Biochemist: The binder covers a patch of strands and adjoining loops on a Myxococcus pilus formation protein N-terminal domain-containing protein.

The target sequence is: MRNTLKKLTLVALTVVGTTALAEERIELKVGDKHVITVKDLTRVALGNRETADVKTLGGGKLEITGLEAGTTRLLTWTRGGQQGDYAVVVTDSEQAAAK

The 94-residue starting minibinder is: SEERRRERKQEAKDLASEILNNGFSYIPFFLEDEEVFSLRLPKVKSKKKRKKVEKLLEKAFEKILKYLSKGPSEKKEKKIQKLLDKIEKIAESN

Predicted starting complex, target first:
Amino acid sequence: MRNTLKKLTLVALTVVGTTALAEERIELKVGDKHVITVKDLTRVALGNRETADVKTLGGGKLEITGLEAGTTRLLTWTRGGQQGDYAVVVTDSEQAAAK
Amino acid sequence: SEERRRERKQEAKDLASEILNNGFSYIPFFLEDEEVFSLRLPKVKSKKKRKKVEKLLEKAFEKILKYLSKGPSEKKEKKIQKLLDKIEKIAESN
């Protein structure tokens, strides 16, 4: 009983940690655009629209635009229950990234 | 099924909490690659407004998740849009 409960707890934490480690990173310069395709996309959640913006282009395509240096989070969900977790990292352009 | 309905309700609660706690500000929903709803949620500063918004989000998200699983309905679409409009007005300010 005790070992079973501990194993279940460790498995749950491992599964959560593994899922969190599956996030992808999208790196952009300010002014750049990046397109991702997510089949059967059902919803998106964007952390803030000051760092980056997202727009649908149709056909499951999301256009991500870098607006200001920083990091924000983008979540996607599909009809099949798959979830995407992206770190959108926006950096200044070479001319603007003096600091 | 009853299990499906319970899972959908819990998913809606989790989503509402995550959006408010982590400050997600733009949540579009899609059916067959077409945006059918979107929520633009400014930061909610008041604790009373936040609690009210959270309950409304739970209701709205449950309806949206059901809409996405069972397919479009003009009647349900109108109800969902009214609820989203209400949420946005409350969150925006007074």

How do they meet?

Structural biologist: Structures and effects alike are model predictions, with no binding measurements behind them. The binder's first strand pairs with the target, forming backbone hydrogen bonds to target T42, V44, L46 and G47. Its first helix reaches target R43 and W77, and its residue F24 lies against target A45, L46, G47, R73 and L75.

Biochemist: The first candidate has the binder mutations E11K+E32D. What happens?

Structural biologist: The pair is expected to reduce affinity sharply, and no reliable complex emerges. Binder E11, in the first helix, forms a salt bridge with target R43, whereas loop residue E32 only grazes target R79. Putting lysine beside arginine is the likelier culprit, though the mutations aren't separated.

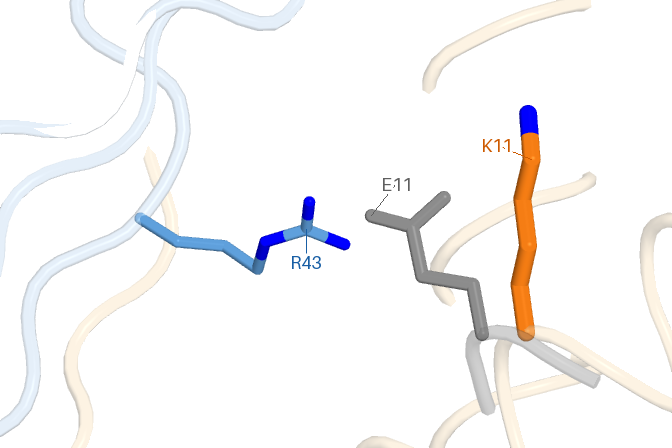
E11K near target R43, with the old side chain gray, the new one orange and target residues blue. Each close-up shows one of several predicted models, with close polar atoms joined by dashes; the text goes by what most predictions agree on, which may be fewer bonds.

Biochemist: What about F30M?

Structural biologist: A large drop in affinity is expected. Binder F30, in the first strand, rests against target L41, T42, V44 and T56; with methionine, the binder's placement is uncertain. This design may depend on the rigid ring there, but no new contacts are available to check that.

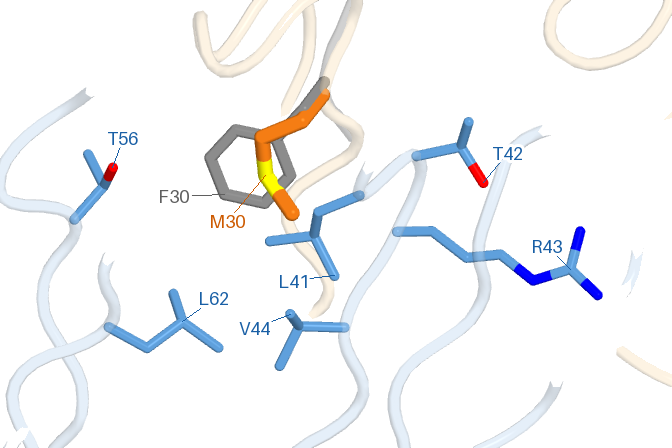
F30M laid onto the earlier design's pose, with target L41, T42, R43, V44, T56 and L62.

Biochemist: And L15R+I27V?

Structural biologist: These are expected to reduce affinity greatly. Binder L15 leans from the first helix onto target R43 and W77, and strand residue I27 touches target A45. Arginine brings positive charge toward R43, while valine shortens a hydrophobic side chain. Either could explain why the model can't settle on a complex.

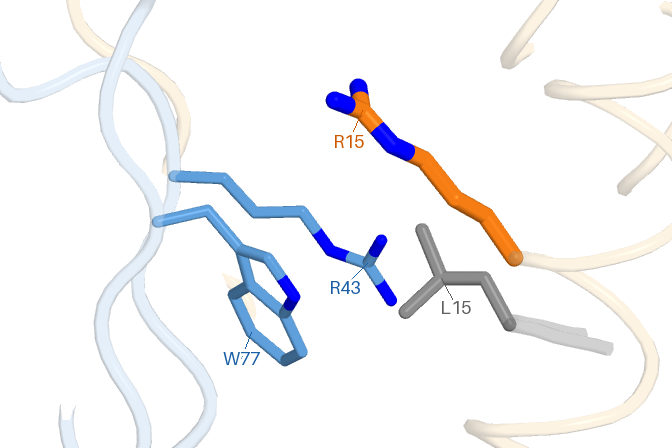
L15R beside target R43 and W77.

Biochemist: How does R4E+G23N+P28S+E34G fare?

Structural biologist: It is expected to reduce affinity. Binder positions 4 and 34 have no lasting target contact, and 23 skims target G47 either way. In the first strand, S28 keeps the backbone bond to target V44 but loses proline's nonpolar contact with it. The binder gains contacts with target R43 and R49 while losing ones with W77, R73 and A45. Poorer hydrophobic coverage may be responsible, but no mutation is isolated.

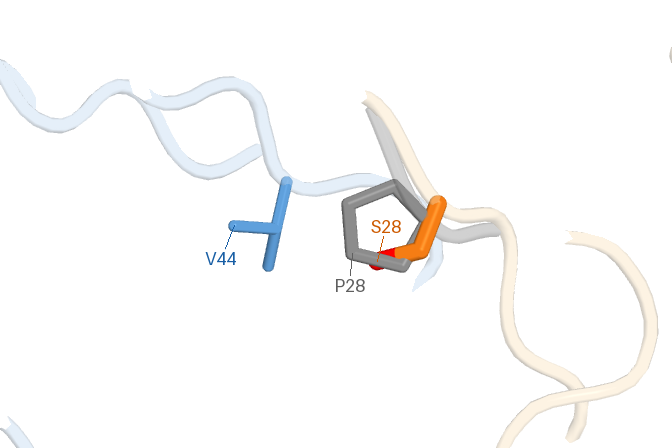
P28S next to target V44.

Biochemist: What comes of F24L+S25L+F30H+R40Y?

Structural biologist: Expected affinity falls steeply, with no dependable binding arrangement. The binder gives up the broad F24 ring, makes F30 more polar, and adds bulk at S25, whose backbone pairs with target L46 and G47. Removing binder R40 should ease repulsion from target R49, but any benefit is hidden.

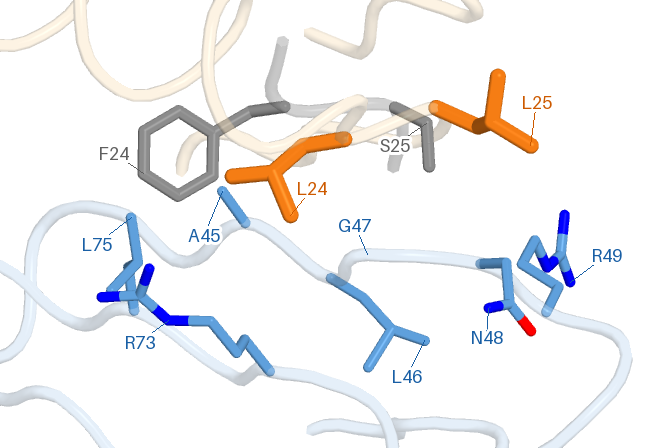
F24L and S25L, with target A45, L46, G47, N48, R49, R73 and L75.

Biochemist: What does Y26K do alone?

Structural biologist: It is expected to reduce affinity severely. Binder Y26 bonds to the target L46 backbone and lays its ring against target L46, R49 and V54. With lysine, the model finds no convincing placement. This design may need that ring's coverage, though the contacts can't establish why.

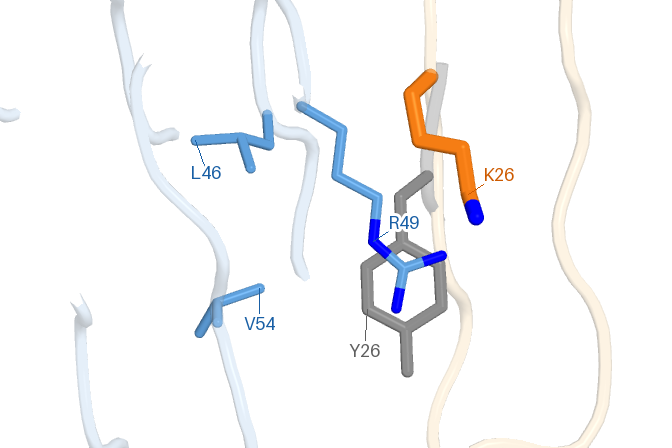
Y26K near target L46, R49 and V54.

Biochemist: And P28L?

Structural biologist: That is expected to enhance affinity, making it the best design so far. Binder L28 keeps the backbone bond to target V44, although the side-chain contact fades. Binder F30 gains target R43, while I27 loses target A45 and D33 loses a hydrogen bond to target G60. Those exchanges don't explain the gain. Leucine may simply suit a strand better, since proline restricts the backbone and lacks an amide hydrogen.

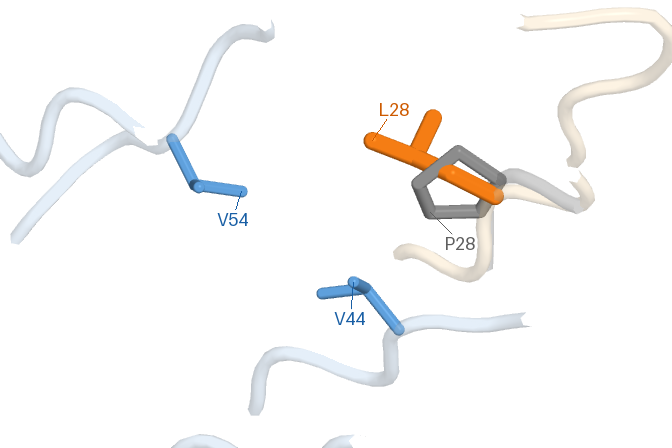
P28L with target V44 and V54.

Biochemist: Building on P28L, what about S25A+L28S+F30P+K70S?

Structural biologist: Here affinity is expected to fall heavily, and the complex becomes unreliable. Binder S25 loses a hydroxyl that can bond to target G47, L28 becomes small and polar, and proline at 30 could disrupt pairing with target T42. Binder K70, in the second helix, has no stable target contact. The strand mutations are the natural suspects.

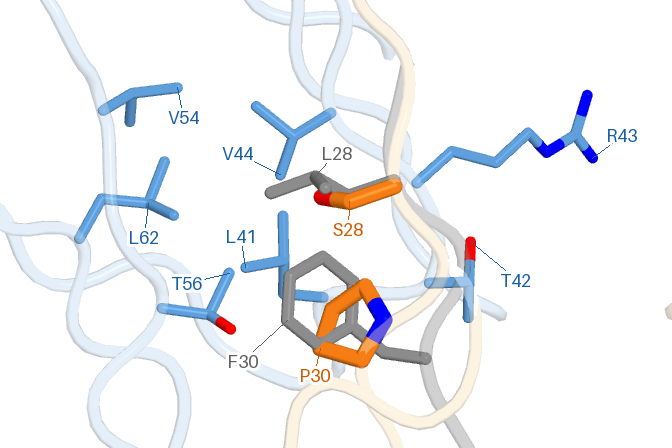
F30P and L28S, with target L41, T42, R43, V44, V54, T56 and L62.

Biochemist: What is the outlook for E35Q+L65F?

Structural biologist: They are expected to enhance affinity, and both join the best design so far. In the binder's second strand, neutral Q35 settles against target T56, which glutamate only brushed. In the second helix, F65 reaches target R43 more fully than leucine did, and aromatic rings suit arginine's flat, charged end. Binder I27 also regains target A45. Either mutation could supply the benefit.

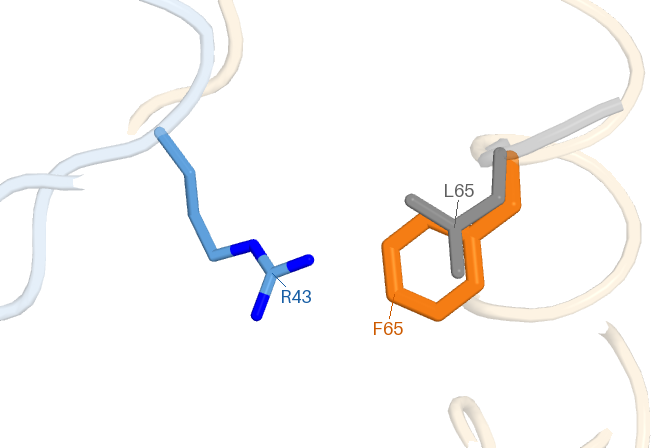
L65F beside target R43.

Biochemist: On that background, what about Y26K+F30M?

Structural biologist: Expected affinity is essentially unchanged, so neither is kept. Binder K26 retains target L46 and R49, adds a salt bridge to target D53, and replaces the ring's contact with target V54 by a hydrogen bond to its backbone. Binder M30 trades target T56 for R43. Each mutation alone was very damaging in the starting design, so the intervening mutations may have made the interface more forgiving.

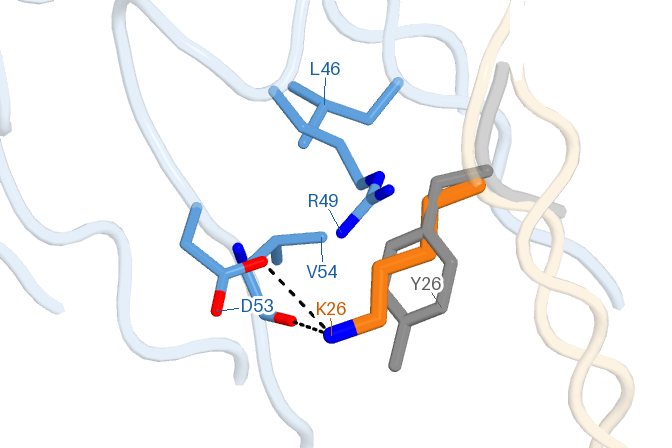
Y26K with target L46, R49, D53 and V54.

Biochemist: How about F24V?

Structural biologist: This single mutation is expected to reduce affinity drastically. The binder's loop phenylalanine spans target A45, L46, G47, R73 and L75. Valine only skims the first three and target L13, losing R73 and L75 altogether. Contacts gained elsewhere don't compensate. Hydrophobicity alone seems insufficient here; the side chain probably needs breadth and reach.

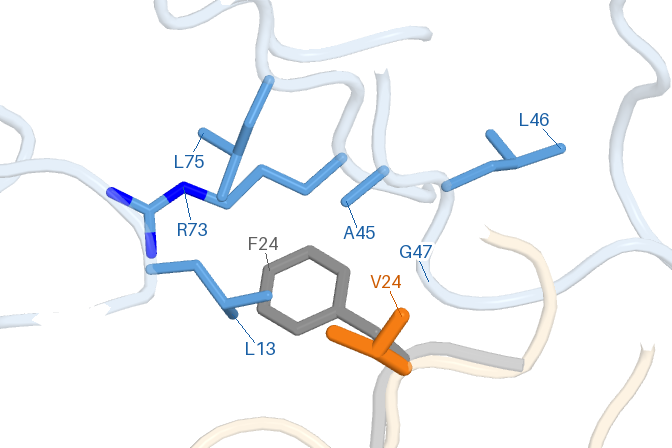
F24V with target L13, A45, L46, G47, R73 and L75.

Biochemist: And L15Y+Y26W+L28I+L68Q?

Structural biologist: No real change in affinity is expected, and the best design so far stands. Binder Y15 adds target W77 to its R43 contact, I28 nestles against target V44, and Q68, in the second helix, gains a hydrogen bond to the target T42 backbone. However, binder W26 loses target V54, and I27 loses target A45. Gains and losses may cancel.

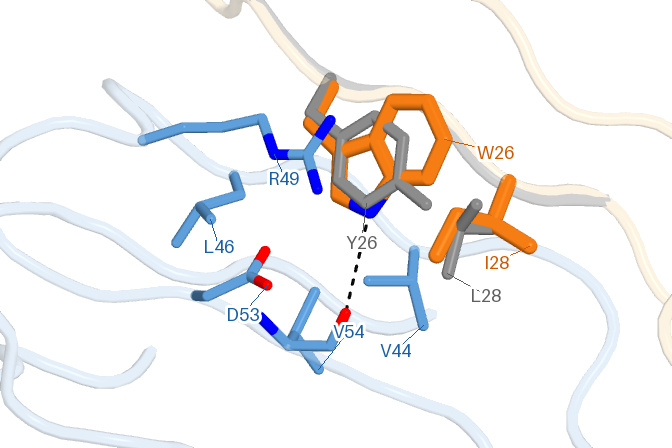
Y26W and L28I, with target V44, L46, R49, D53 and V54.

Biochemist: What does L15F+G23N+F30M+L68Q give?

Structural biologist: It is expected to enhance affinity, so all four enter the best design so far. Binder F15 contacts target W77 as well as R43, a plausible setting for a ring. Binder Q68 bonds to the target T42 backbone, where leucine had no lasting contact. Binder M30 keeps target L41 and T42 and exchanges V44 and T56 for R43, while N23 still just grazes target G47. The new aromatic and polar contacts may help, but credit belongs to the group.

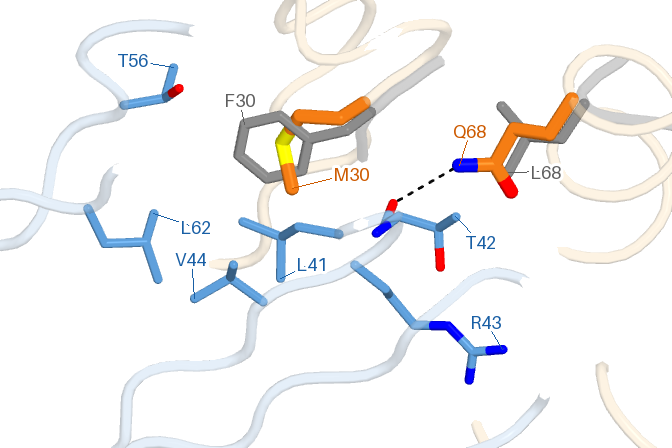
F30M and L68Q, with target L41, T42, R43, V44, T56 and L62.

Biochemist: From there, what about N22E?

Structural biologist: Affinity is expected to stay about level, so it isn't adopted. Binder N22, in the first helix, hardly reaches target R73, and glutamate makes a salt bridge with it. The cost of pulling both charges from water may offset their attraction.

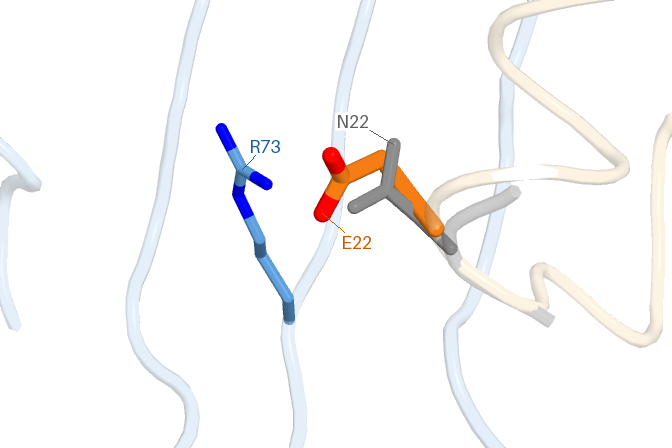
N22E near target R73.

Biochemist: And Y26K+D33G?

Structural biologist: That leaves expected affinity much the same and isn't carried forward. Binder K26 again swaps the ring's contact with target V54 for a hydrogen bond and a salt bridge to target D53, while binder S25 gains contact with target R49. Loop residue G33 keeps the backbone bond to target G59 but loses aspartate's snug fit. It looks like an even trade.

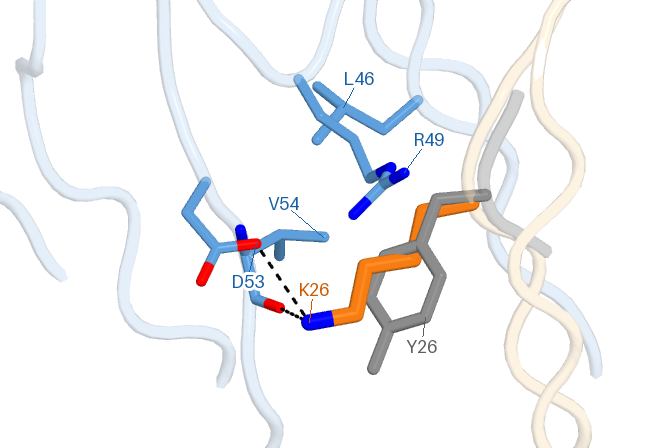
Y26K among target L46, R49, D53 and V54.

Biochemist: What about E18L+Y26K+D33G+K49I?

Structural biologist: Again, little difference in affinity is expected, and the best design so far remains. Binder K26 and G33 behave as before. In the first helix, L18 rests against target W77, which glutamate scarcely touched, and binder position 49 makes no sustained contact either way. The added hydrophobic contact brings no evident benefit.

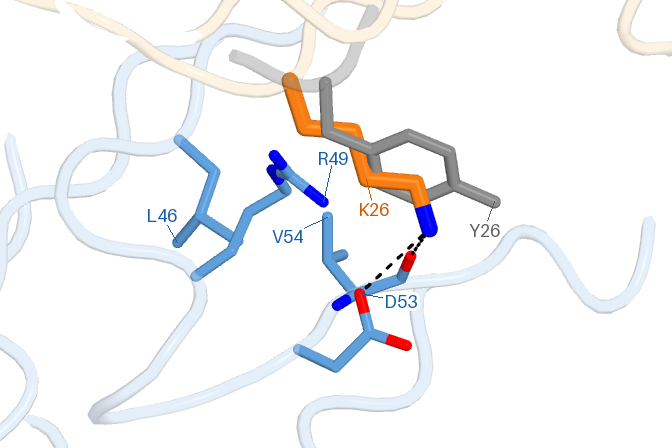
Y26K alongside target L46, R49, D53 and V54.

Biochemist: How does F15V+F24S+D33S+R40A do?

Structural biologist: It is expected to reduce affinity markedly, leaving no trustworthy complex. The binder loses the F15 ring against target R43 and W77, and the F24 ring across the patch from target A45 to L75. Binder D33, beside target G59, and R40, near target R49, also shrink. F24V makes position 24 a strong suspect, though the others may contribute.

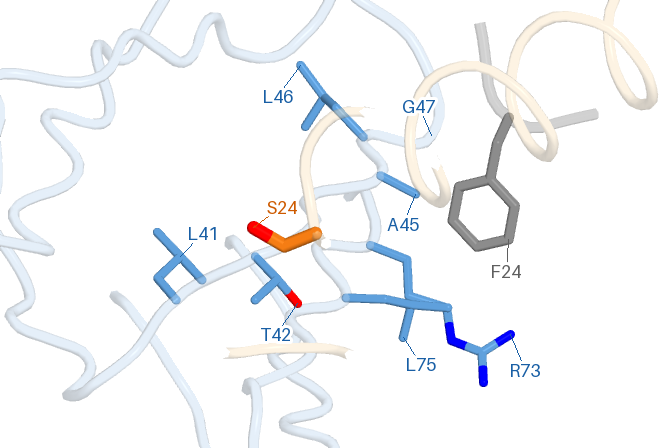
F24S laid onto the earlier design's pose, with target L41, T42, A45, L46, G47, R73 and L75.

Biochemist: Which design is best overall?

Structural biologist: The one carrying L15F+G23N+P28L+F30M+E35Q+L65F+L68Q. It has a confidently modelled interface and is expected to enhance affinity greatly over the start.

Its sequence is: SEERRRERKQEAKDFASEILNNNFSYILFMLEDEQVFSLRLPKVKSKKKRKKVEKLLEKAFEKIFKYQSKGPSEKKEKKIQKLLDKIEKIAESN

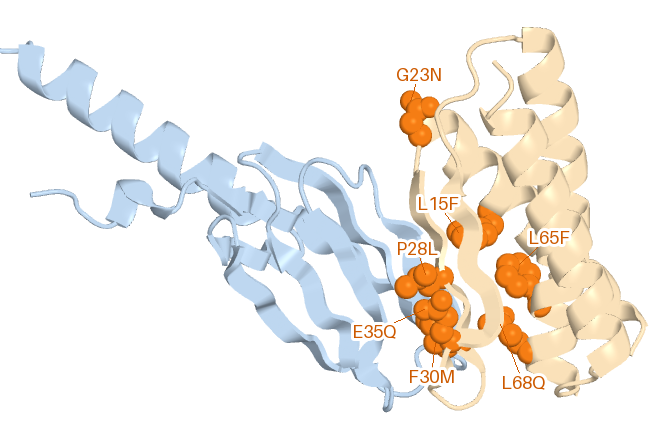
The whole final complex, with the target pale blue, the binder pale orange and side chains that differ from the start as orange spheres.

Biochemist: So what does this target want from a binder?

Structural biologist: The predictions favor a strand that pairs with target T42, V44, L46 and G47, with leucine rather than proline at binder position 28. They favor a broad phenylalanine at binder 24, reaching target R73 and L75. Around target R43, the preferred design puts glutamate at binder 11 and aromatic rings at 15 and 65. Glutamines at binder 35 and 68 meet target T56 and T42, although these and the added rings improved the design only in combinations.

Binder 26 accepts tyrosine or lysine, and 30 phenylalanine or methionine, but those alternatives were tolerated only in improved designs. The predictions argue against shrinking binder 24 and, less directly, against positive charges facing target R43 or serine and proline substitutions in the pairing strand. An extra salt bridge or hydrophobic contact doesn't by itself promise higher predicted affinity.